The target is an ATP-binding protein from Bacteroidales.

Target sequence: LLYVKAFIERMIELARHQNPCDTICFHTEISPADLILYADENLIAQVVINLLKNAIQAIGSQPDGRIELRAYCNDMEEIWIEIKNNGPEIPSEIAEHIFIPFFTTKENGSGIGLSISRQIMRLSGGSLTLLREKETTFILKFK

Starting nanobody, numbered sequentially along the chain: EVQLVESGGGVVQPGGSLRLSCVASRITSKYWSMAWYRQTPGNQRDWLATINSEGRTKYADSVKGRFTVSRDNAKNTVYLQMNSLRPEDTALYYCRDNSTNYWGQGTLVTVSS

Here is the predicted structure of the unmutated complex.
């Protein structure tokens, strides 16, 4: 059982401590404020930390860097956690490949973080998807 | 709604100093970031400096060493101290709340003898 607001705040603090984030700002929107999620905290933390690390790295030294975390219960009574960043868009030609094990466009990347994150979400009864509208958004969907 | 109000612009001679202020109506995020930009007619806004809620700062190369960004969290205010001003620093100066993408209305700085 997770209290989503406190969990997200801990994840942000951990990610900022573990990664050089320069002047990147973080914005959170948790609705309702007392939102509860039934999931393994350690497993979901691995997913969220990996996604935050990716967002920080994508933004890099961008002067207006922003990461937005939203969590809510949708109309289908599913809990979604969205992690959005305003870094460079993921090109369409690689978007289909980012979840493939060992795929990476980073010099120091192993290419397993997103594939493991997707597998953790499947094992948790949910999914991890990429939405490429205006800004890059990864969505953790829980049933 | 967040409103940003810049002030402190004016006319100054080359080599002079000015301190700009940006007052925010409220804080919208624990992890906020605010930035200063400037714009000359016919050009895009140029980023100058950023400061975040922890006091970390970053500067564009063109102003590094001459401009200093600072904050007063009790007043929801960030400042831009501009030293050793040059005629090319003449511009309309804006602050921006990067957490919500709100902009201020701008304050005019003119560097002229």
């Amino acid at each position: 059982l997770l209290y989503v607001k406190a969990f997200i705040e801990r994840m942000i603090e951990l990610a900022r401590h573990q990664n050089p984030c320069d002047t990147i700002c973080f914005h959170t929107e948790i609705s309702p404020a007392d939102l509860i999620l039934y999931a393994d905290e350690n497993l979901i933390a691995q997913v969220v930390i990996n996604l935050l690390k990716n967002a920080i790295q994508a933004i890099g030294s961008q002067p207006d860097g922003r990461i937005e975390l939203r969590a809510y219960c949708n109309d289908m009574e599913e809990i979604w956690i969205e992690i959005k960043n305003n870094g460079p868009e993921i090109p369409s030609e690689i978007a289909e490949h980012i979840f493939i094990p060992f795929f990476t466009t980073k010099e120091n990347g192993s290419g397993i973080g997103l594939s493991i994150s997707r597998q953790i979400m499947r094992l948790s009864g949910g999914s991890l998807t990429l939405l490429r509208e205006k800004e890059t958004t990864f969505i953790l969907k829980f049933k | 709604e967040v409103q940003l109000v810049e002030s402190g612009g004016g006319v100054v001679q080359p080599g002079g100093s000015l301190r700009l202020s940006c007052v925010a109506s409220r804080i919208t995020s624990k992890y906020w970031s605010m930035a200063w930009y400037r714009q000359t007619p016919g050009n895009q806004r140029d980023w100058l400096a950023t400061i975040n809620s922890e006091g970390r700062t970053k500067y564009a190369d063109s102003v590094k060493g001459r401009f200093t960004v600072s904050r007063d969290n009790a007043k929801n205010t960030v400042y831009l101290q501009m030293n050793s001003l040059r005629p090319e620093d003449t511009a309309l100066y804006y602050c921006r709340d990067n957490s919500t993408n709100y902009w201020g209305q701008g304050t005019l700085v003119t560097v002229s003898s």

All structures and binding outcomes here are computed predictions, and none has been tested by experiment.

## Mutant 1: T57Y/S99A

The T57Y/S99A mutant is expected to bind more strongly than the starting nanobody and becomes the working design. In the binder's CDR3, Ser99 lay against target Cys25, whereas Ala99 makes a backbone hydrogen bond to target Arg66. Binder position 57 only grazes target Thr23 with either side chain. The new bond may explain the gain, but neither replacement is tested alone.

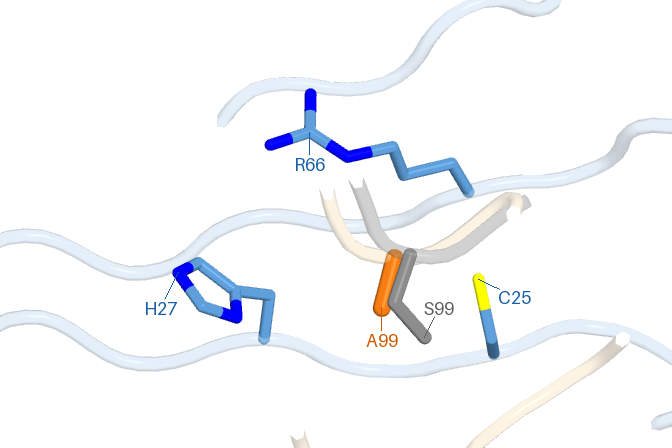
S99A beside target Cys25, His27 and Arg66, with the old side chain in gray, the new in orange and target residues in blue. Only one of the repeated predictions is pictured each time, with dashes for its possible hydrogen bonds; the text follows the consensus of the predictions, so the two can differ.

## Mutant 2: K30V/T100E

The binder is altered by K30V/T100E, and its predicted grip is greatly loosened. Binder Lys30 formed a salt bridge with target Glu13, while Thr100 hardly reached target His27. The mutant cannot be placed reliably on the target, so lost charge pairing is only a possible cause.

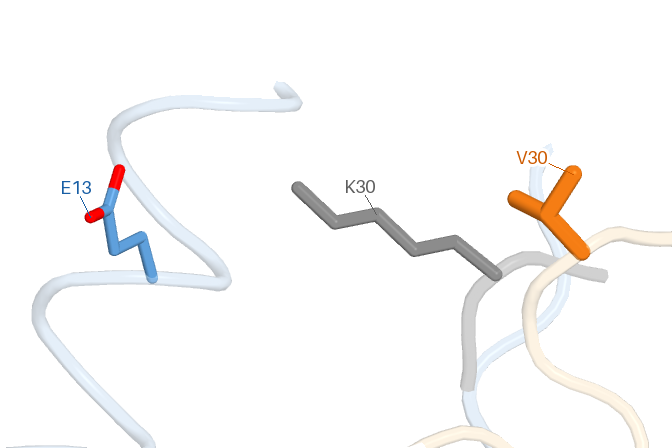
K30V beside target Glu13.

## Mutant 3: N98R

Compared with the working design, the binder carrying N98R shows a large loss of predicted affinity. Binder Asn98 rested against Asp64 in a target loop. Arginine could in principle pair with that acid, yet no dependable complex emerges, suggesting that the long, charged side chain fits poorly here.

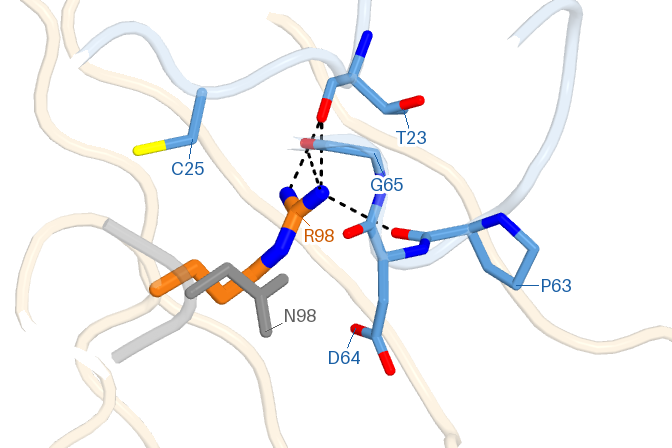
N98R with target Thr23, Cys25, Pro63, Asp64 and Gly65.

## Mutant 4: Y31W

The Y31W mutant is predicted to bind more strongly than the working design, and the replacement is kept. In CDR1, Tyr31 lay against target Ile12, Glu13 and Arg16 on a helix and Phe26 on a strand. It also hydrogen-bonded to Glu13 and paired backbone to backbone with Phe26. Trp31 preserves all of this and also reaches target Glu9. The larger indole ring probably covers this surface more fully.

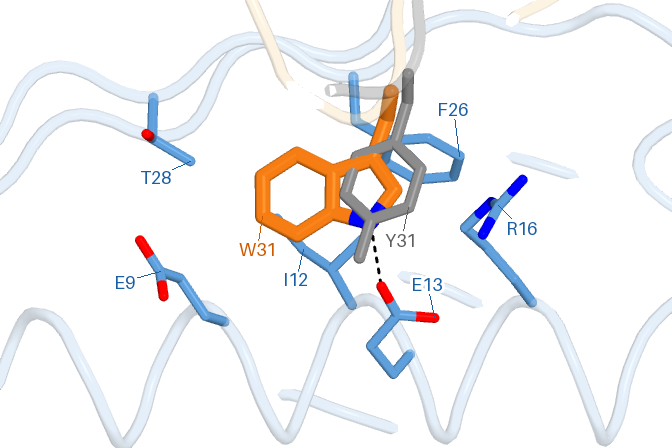
Y31W with target Glu9, Ile12, Glu13, Arg16 and Phe26.

## Mutant 5: S29Y/A99L

Introducing S29Y/A99L loosens the modelled grip, and neither replacement is kept. Binder Tyr29 leans on target His27 but gives up the hydrogen bond from Ser29 to the backbone of target Phe26. Binder Leu99 meets target His27, Arg66 and Glu68, where alanine made only light contact.

Elsewhere, binder Lys58 loses its salt bridge to target Asp22, and binder Glu54 approaches the like-charged target Glu13. These costs appear to outweigh new links from binder Lys30 to target Glu13 and from binder Asn98 to the backbone of target Pro63.

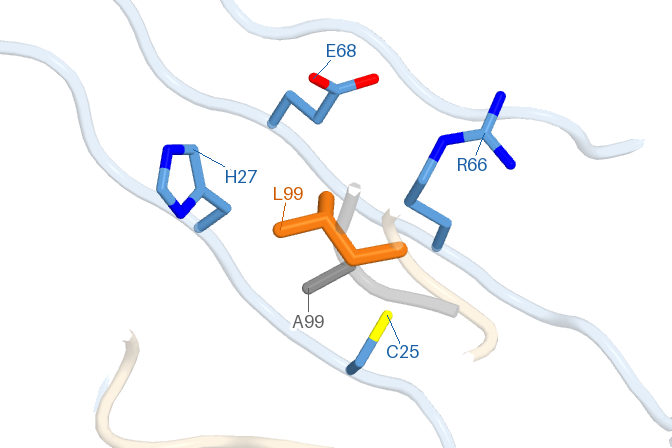
A99L with target Cys25, His27, Arg66 and Glu68.

## Mutant 6: W31Y/N52S

Relative to the working design, W31Y/N52S brings a loss of computed affinity. Binder Tyr31 no longer reaches target Glu9. Binder Ser52 sits closer to target Thr23 than asparagine did, and binder Lys30 gains a salt bridge with target Glu13, but these do not compensate. The result agrees with the advantage of tryptophan in mutant 4 and leaves the effect of serine unresolved.

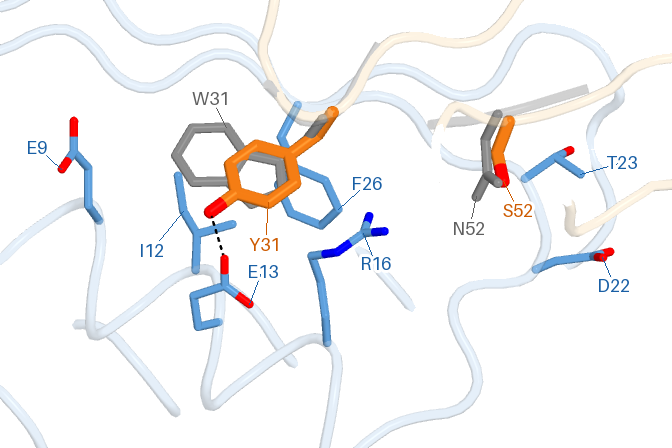
W31Y/N52S with target Glu9, Ile12, Glu13, Arg16, Asp22, Thr23 and Phe26.

## Mutant 7: S29Y/S33Q

The S29Y/S33Q mutant is expected to bind far more weakly than the working design. Both binder serines hydrogen-bonded to the target backbone, Ser29 at Phe26 and Ser33 at Thr23, and Ser33 also touched target Cys25. No trustworthy binding geometry is found. A serine must sit close to a backbone to bond with it, so larger side chains may lack room.

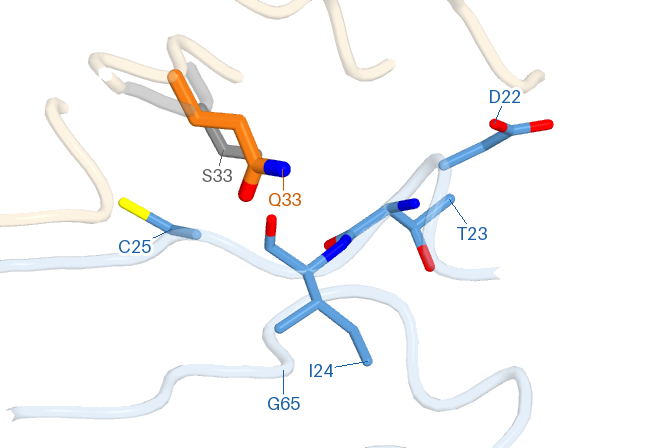
S33Q with target Asp22, Thr23, Ile24, Cys25 and Gly65.

## Mutant 8: T50S/R56W

The binder receives T50S/R56W, and its predicted hold weakens sharply. In CDR2, Thr50 lay against target Thr23 and hydrogen-bonded to the backbone of target Pro63, while Arg56 bonded to the backbone of target Asp22. Serine keeps the hydroxyl but drops a methyl group, and tryptophan substitutes a bulky ring for a flexible cation. Either could matter, and the mutant's placement is too uncertain to tell.

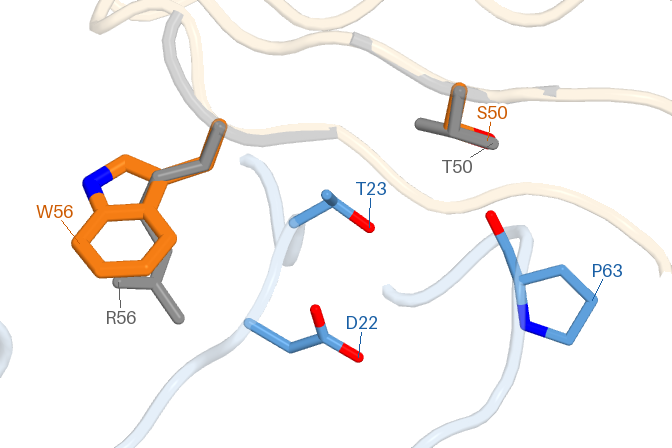
T50S/R56W laid onto the earlier design's pose, with target Asp22, Thr23 and Pro63.

## Mutant 9: T50S/N98T

Against the working design, the binder carrying T50S/N98T shows a steep fall in predicted affinity. The replacements affect binder contacts with target Thr23, Pro63 and Asp64, and no convincing complex results. T50S has now appeared in two heavy losses, which hints that the threonine methyl matters, although the accompanying replacements could also be responsible.

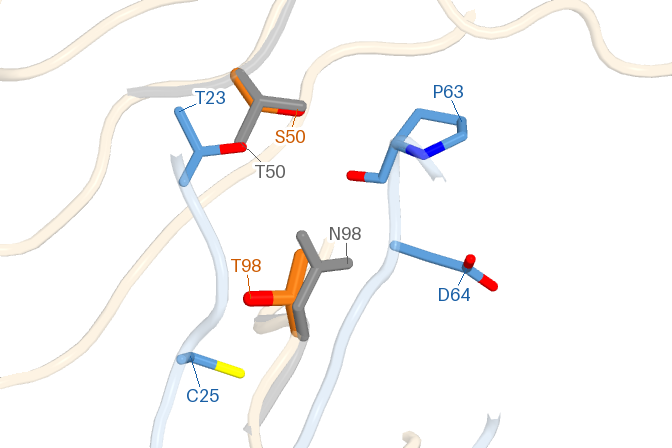
T50S/N98T superposed on the earlier design's pose, with target Thr23, Cys25, Pro63 and Asp64.

## Mutant 10: E54L/Y57V

The E54L/Y57V mutant is predicted to bind much more weakly than the working design. Binder Glu54 formed a salt bridge with target Arg16, which leucine cannot reproduce, whereas binder Tyr57 merely brushed target Thr23. The missing acid is the likelier cause, but there is no reliable structure to support this.

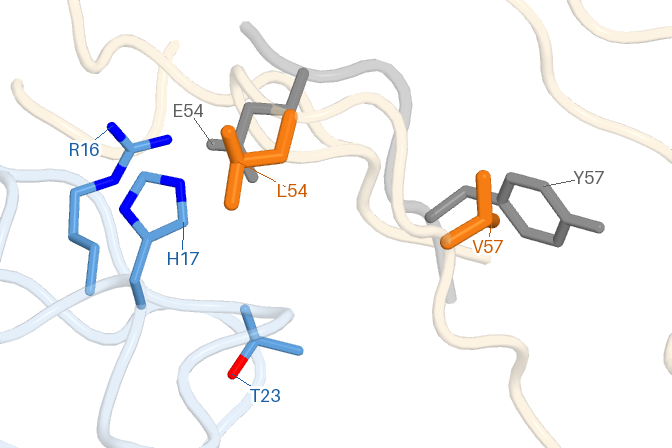
E54L/Y57V with target Arg16, His17 and Thr23.

## Mutant 11: E54F/K58H

With E54F/K58H, the binder's modelled grip becomes far looser. The pair removes the salt-bridge partners of both target Arg16 and target Asp22. Binder Lys58 also lay along target Asp22 and Thr23 and hydrogen-bonded to the backbone of target Ser61. The shorter, mostly neutral histidine seems ill suited to these roles, though the new contacts cannot be established.

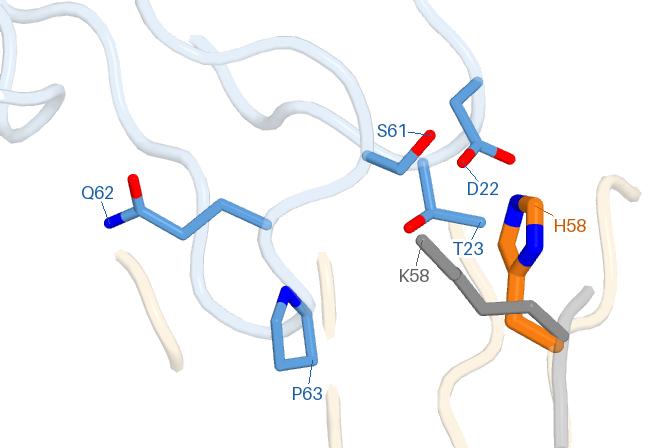
K58H laid onto the earlier design's pose, with target Asp22, Thr23, Ser61, Gln62 and Pro63.

## Mutant 12: S33M/T100Q

Compared with the working design, S33M/T100Q causes a large drop in computed affinity and leaves the binding mode undefined. Methionine lacks the hydroxyl with which binder Ser33 engaged the backbone of target Thr23. Binder Thr100 had only marginal contact with target His27, so suspicion falls mainly on position 33, consistent with mutant 7.

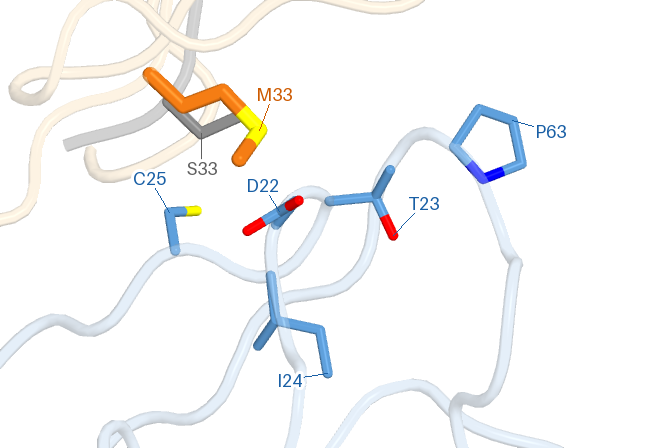
S33M with target Asp22, Thr23, Ile24, Cys25 and Pro63.

## Mutant 13: N52F

The N52F mutant is expected to bind far less well than the working design. Binder Asn52 only skimmed target Asp22 and Thr23, so its contacts do not explain the loss. Phenylalanine yields no credible complex, whereas the binder with serine here could still be placed, which suggests that space is limited.

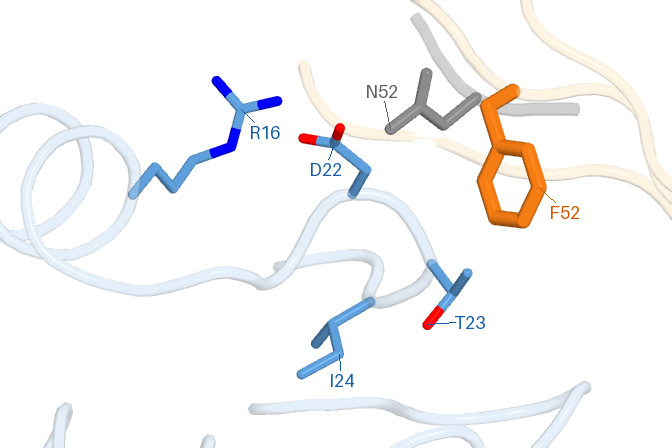
N52F with target Arg16, Asp22, Thr23 and Ile24.

## Mutant 14: N98I/N101D

The binder is altered by N98I/N101D, and its predicted grip tightens. Both replacements enter the working design. Binder Ile98 retains the contact with target Asp64, adds one with Cys25 and makes a backbone hydrogen bond to Arg66. Binder position 101 stays at the fringe of target Arg66. In CDR2, Asn52 settles against target Thr23, while Lys58 loses its packing against target Asp22 but keeps the salt bridge.

Isoleucine plausibly suits the nonpolar cysteine, and aspartate may weakly attract the arginine, but their contributions cannot be separated.

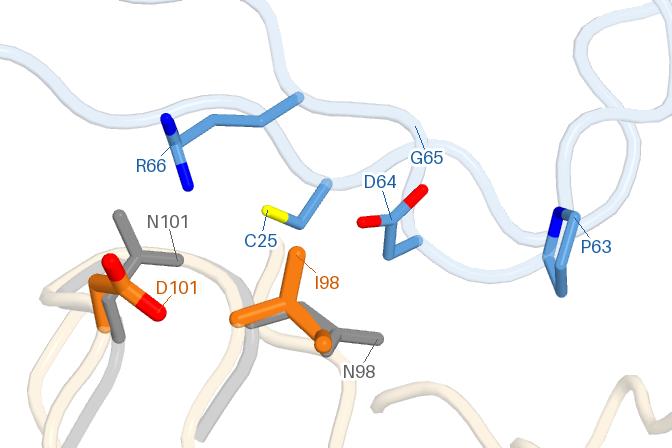
N98I/N101D with target Cys25, Pro63, Asp64, Gly65 and Arg66.

## Mutant 15: K58R/A99T

Relative to the working design, the binder carrying K58R/A99T shows a severe loss of predicted affinity. Binder Arg58 rests on target Ser61 and keeps the bond to its backbone, but loses lysine's salt bridge to Asp22 and contact with Thr23. Binder Thr99 touches target Cys25 as well as His27. The lost interactions are the probable cause, since conserving a charge need not conserve its position.

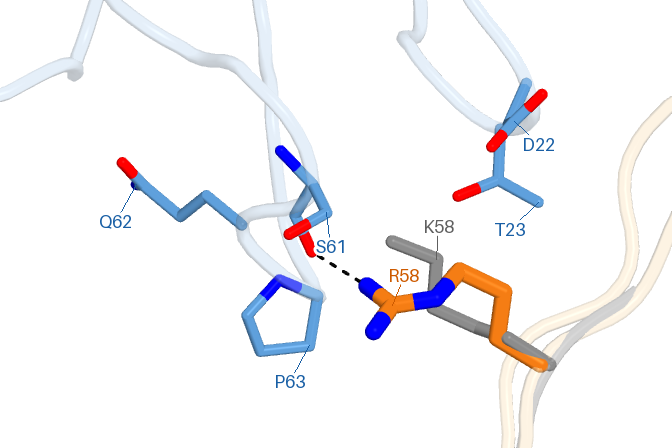
K58R with target Asp22, Thr23, Ser61, Gln62 and Pro63.

## Mutant 16: W31Y/R56Y

The W31Y/R56Y mutant is predicted to bind far more weakly than the working design, and its orientation on the target is uncertain. It surrenders the binder tryptophan that reached target Glu9. The loss exceeds that of mutant 6, so R56Y may contribute, although the faint contacts that binder Arg56 now makes with target Asp22 and Thr23 do not show why.

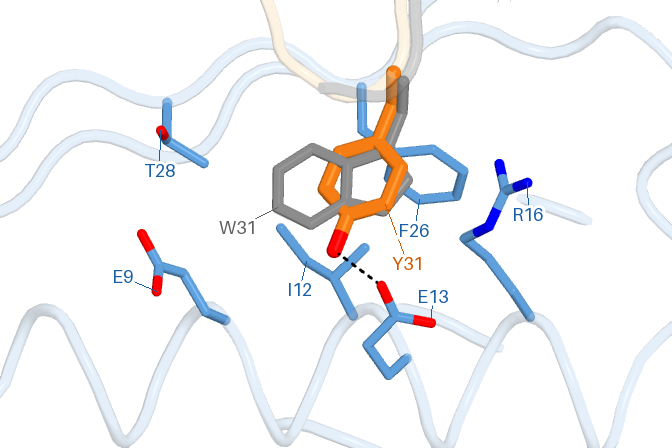
W31Y with target Glu9, Ile12, Glu13, Arg16 and Phe26.

## What the target favors

The best design is mutant 14, which carries Y31W/T57Y/N98I/S99A/N101D and is predicted to bind far better than the starting nanobody, with a confidently modelled interface.

Final sequence: EVQLVESGGGVVQPGGSLRLSCVASRITSKWWSMAWYRQTPGNQRDWLATINSEGRYKYADSVKGRFTVSRDNAKNTVYLQMNSLRPEDTALYYCRDIATDYWGQGTLVTVSS

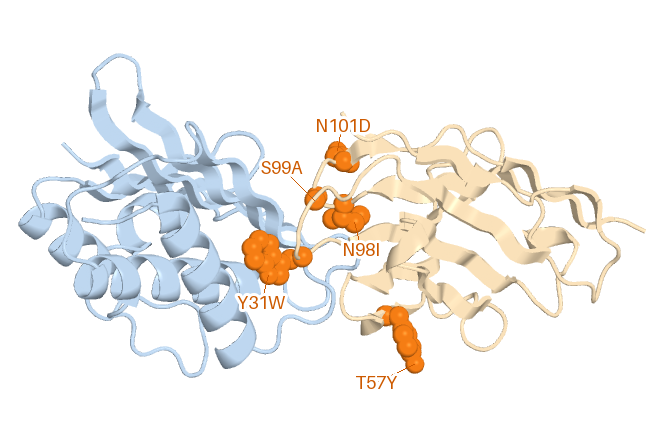
The final complex, with the target in pale blue, the binder in pale orange and side chains that differ from the start as orange spheres.

In the binder's CDR1, the predictions favor a large aromatic at position 31, tryptophan over tyrosine, covering the target helix and Phe26. This is the only gain traced to a single replacement. They also favor keeping the small hydroxyl residues Ser29, Ser33 and, in CDR2, Thr50, which bond to the target backbone at Phe26, Thr23 and Pro63 respectively. Framework Trp47, never varied, also rests on target Pro63.

Around these contacts, binder Glu54 pairs with target Arg16, Lys58 with target Asp22, the unvaried Arg96 with target Asp64, and Lys30 with a target helix glutamate, Glu9 in the final model. In CDR3, the favored combination sets the nonpolar Ile98 against target Cys25 and Asp64, and the small Ala99 against target His27.

The predictions disfavor phenylalanine at binder position 52 and arginine at 98. On the less certain evidence of paired replacements, they also argue against enlarging the two serines, trimming Thr50, placing an aromatic at 56, or disturbing the salt bridges, even by exchanging Lys58 for arginine.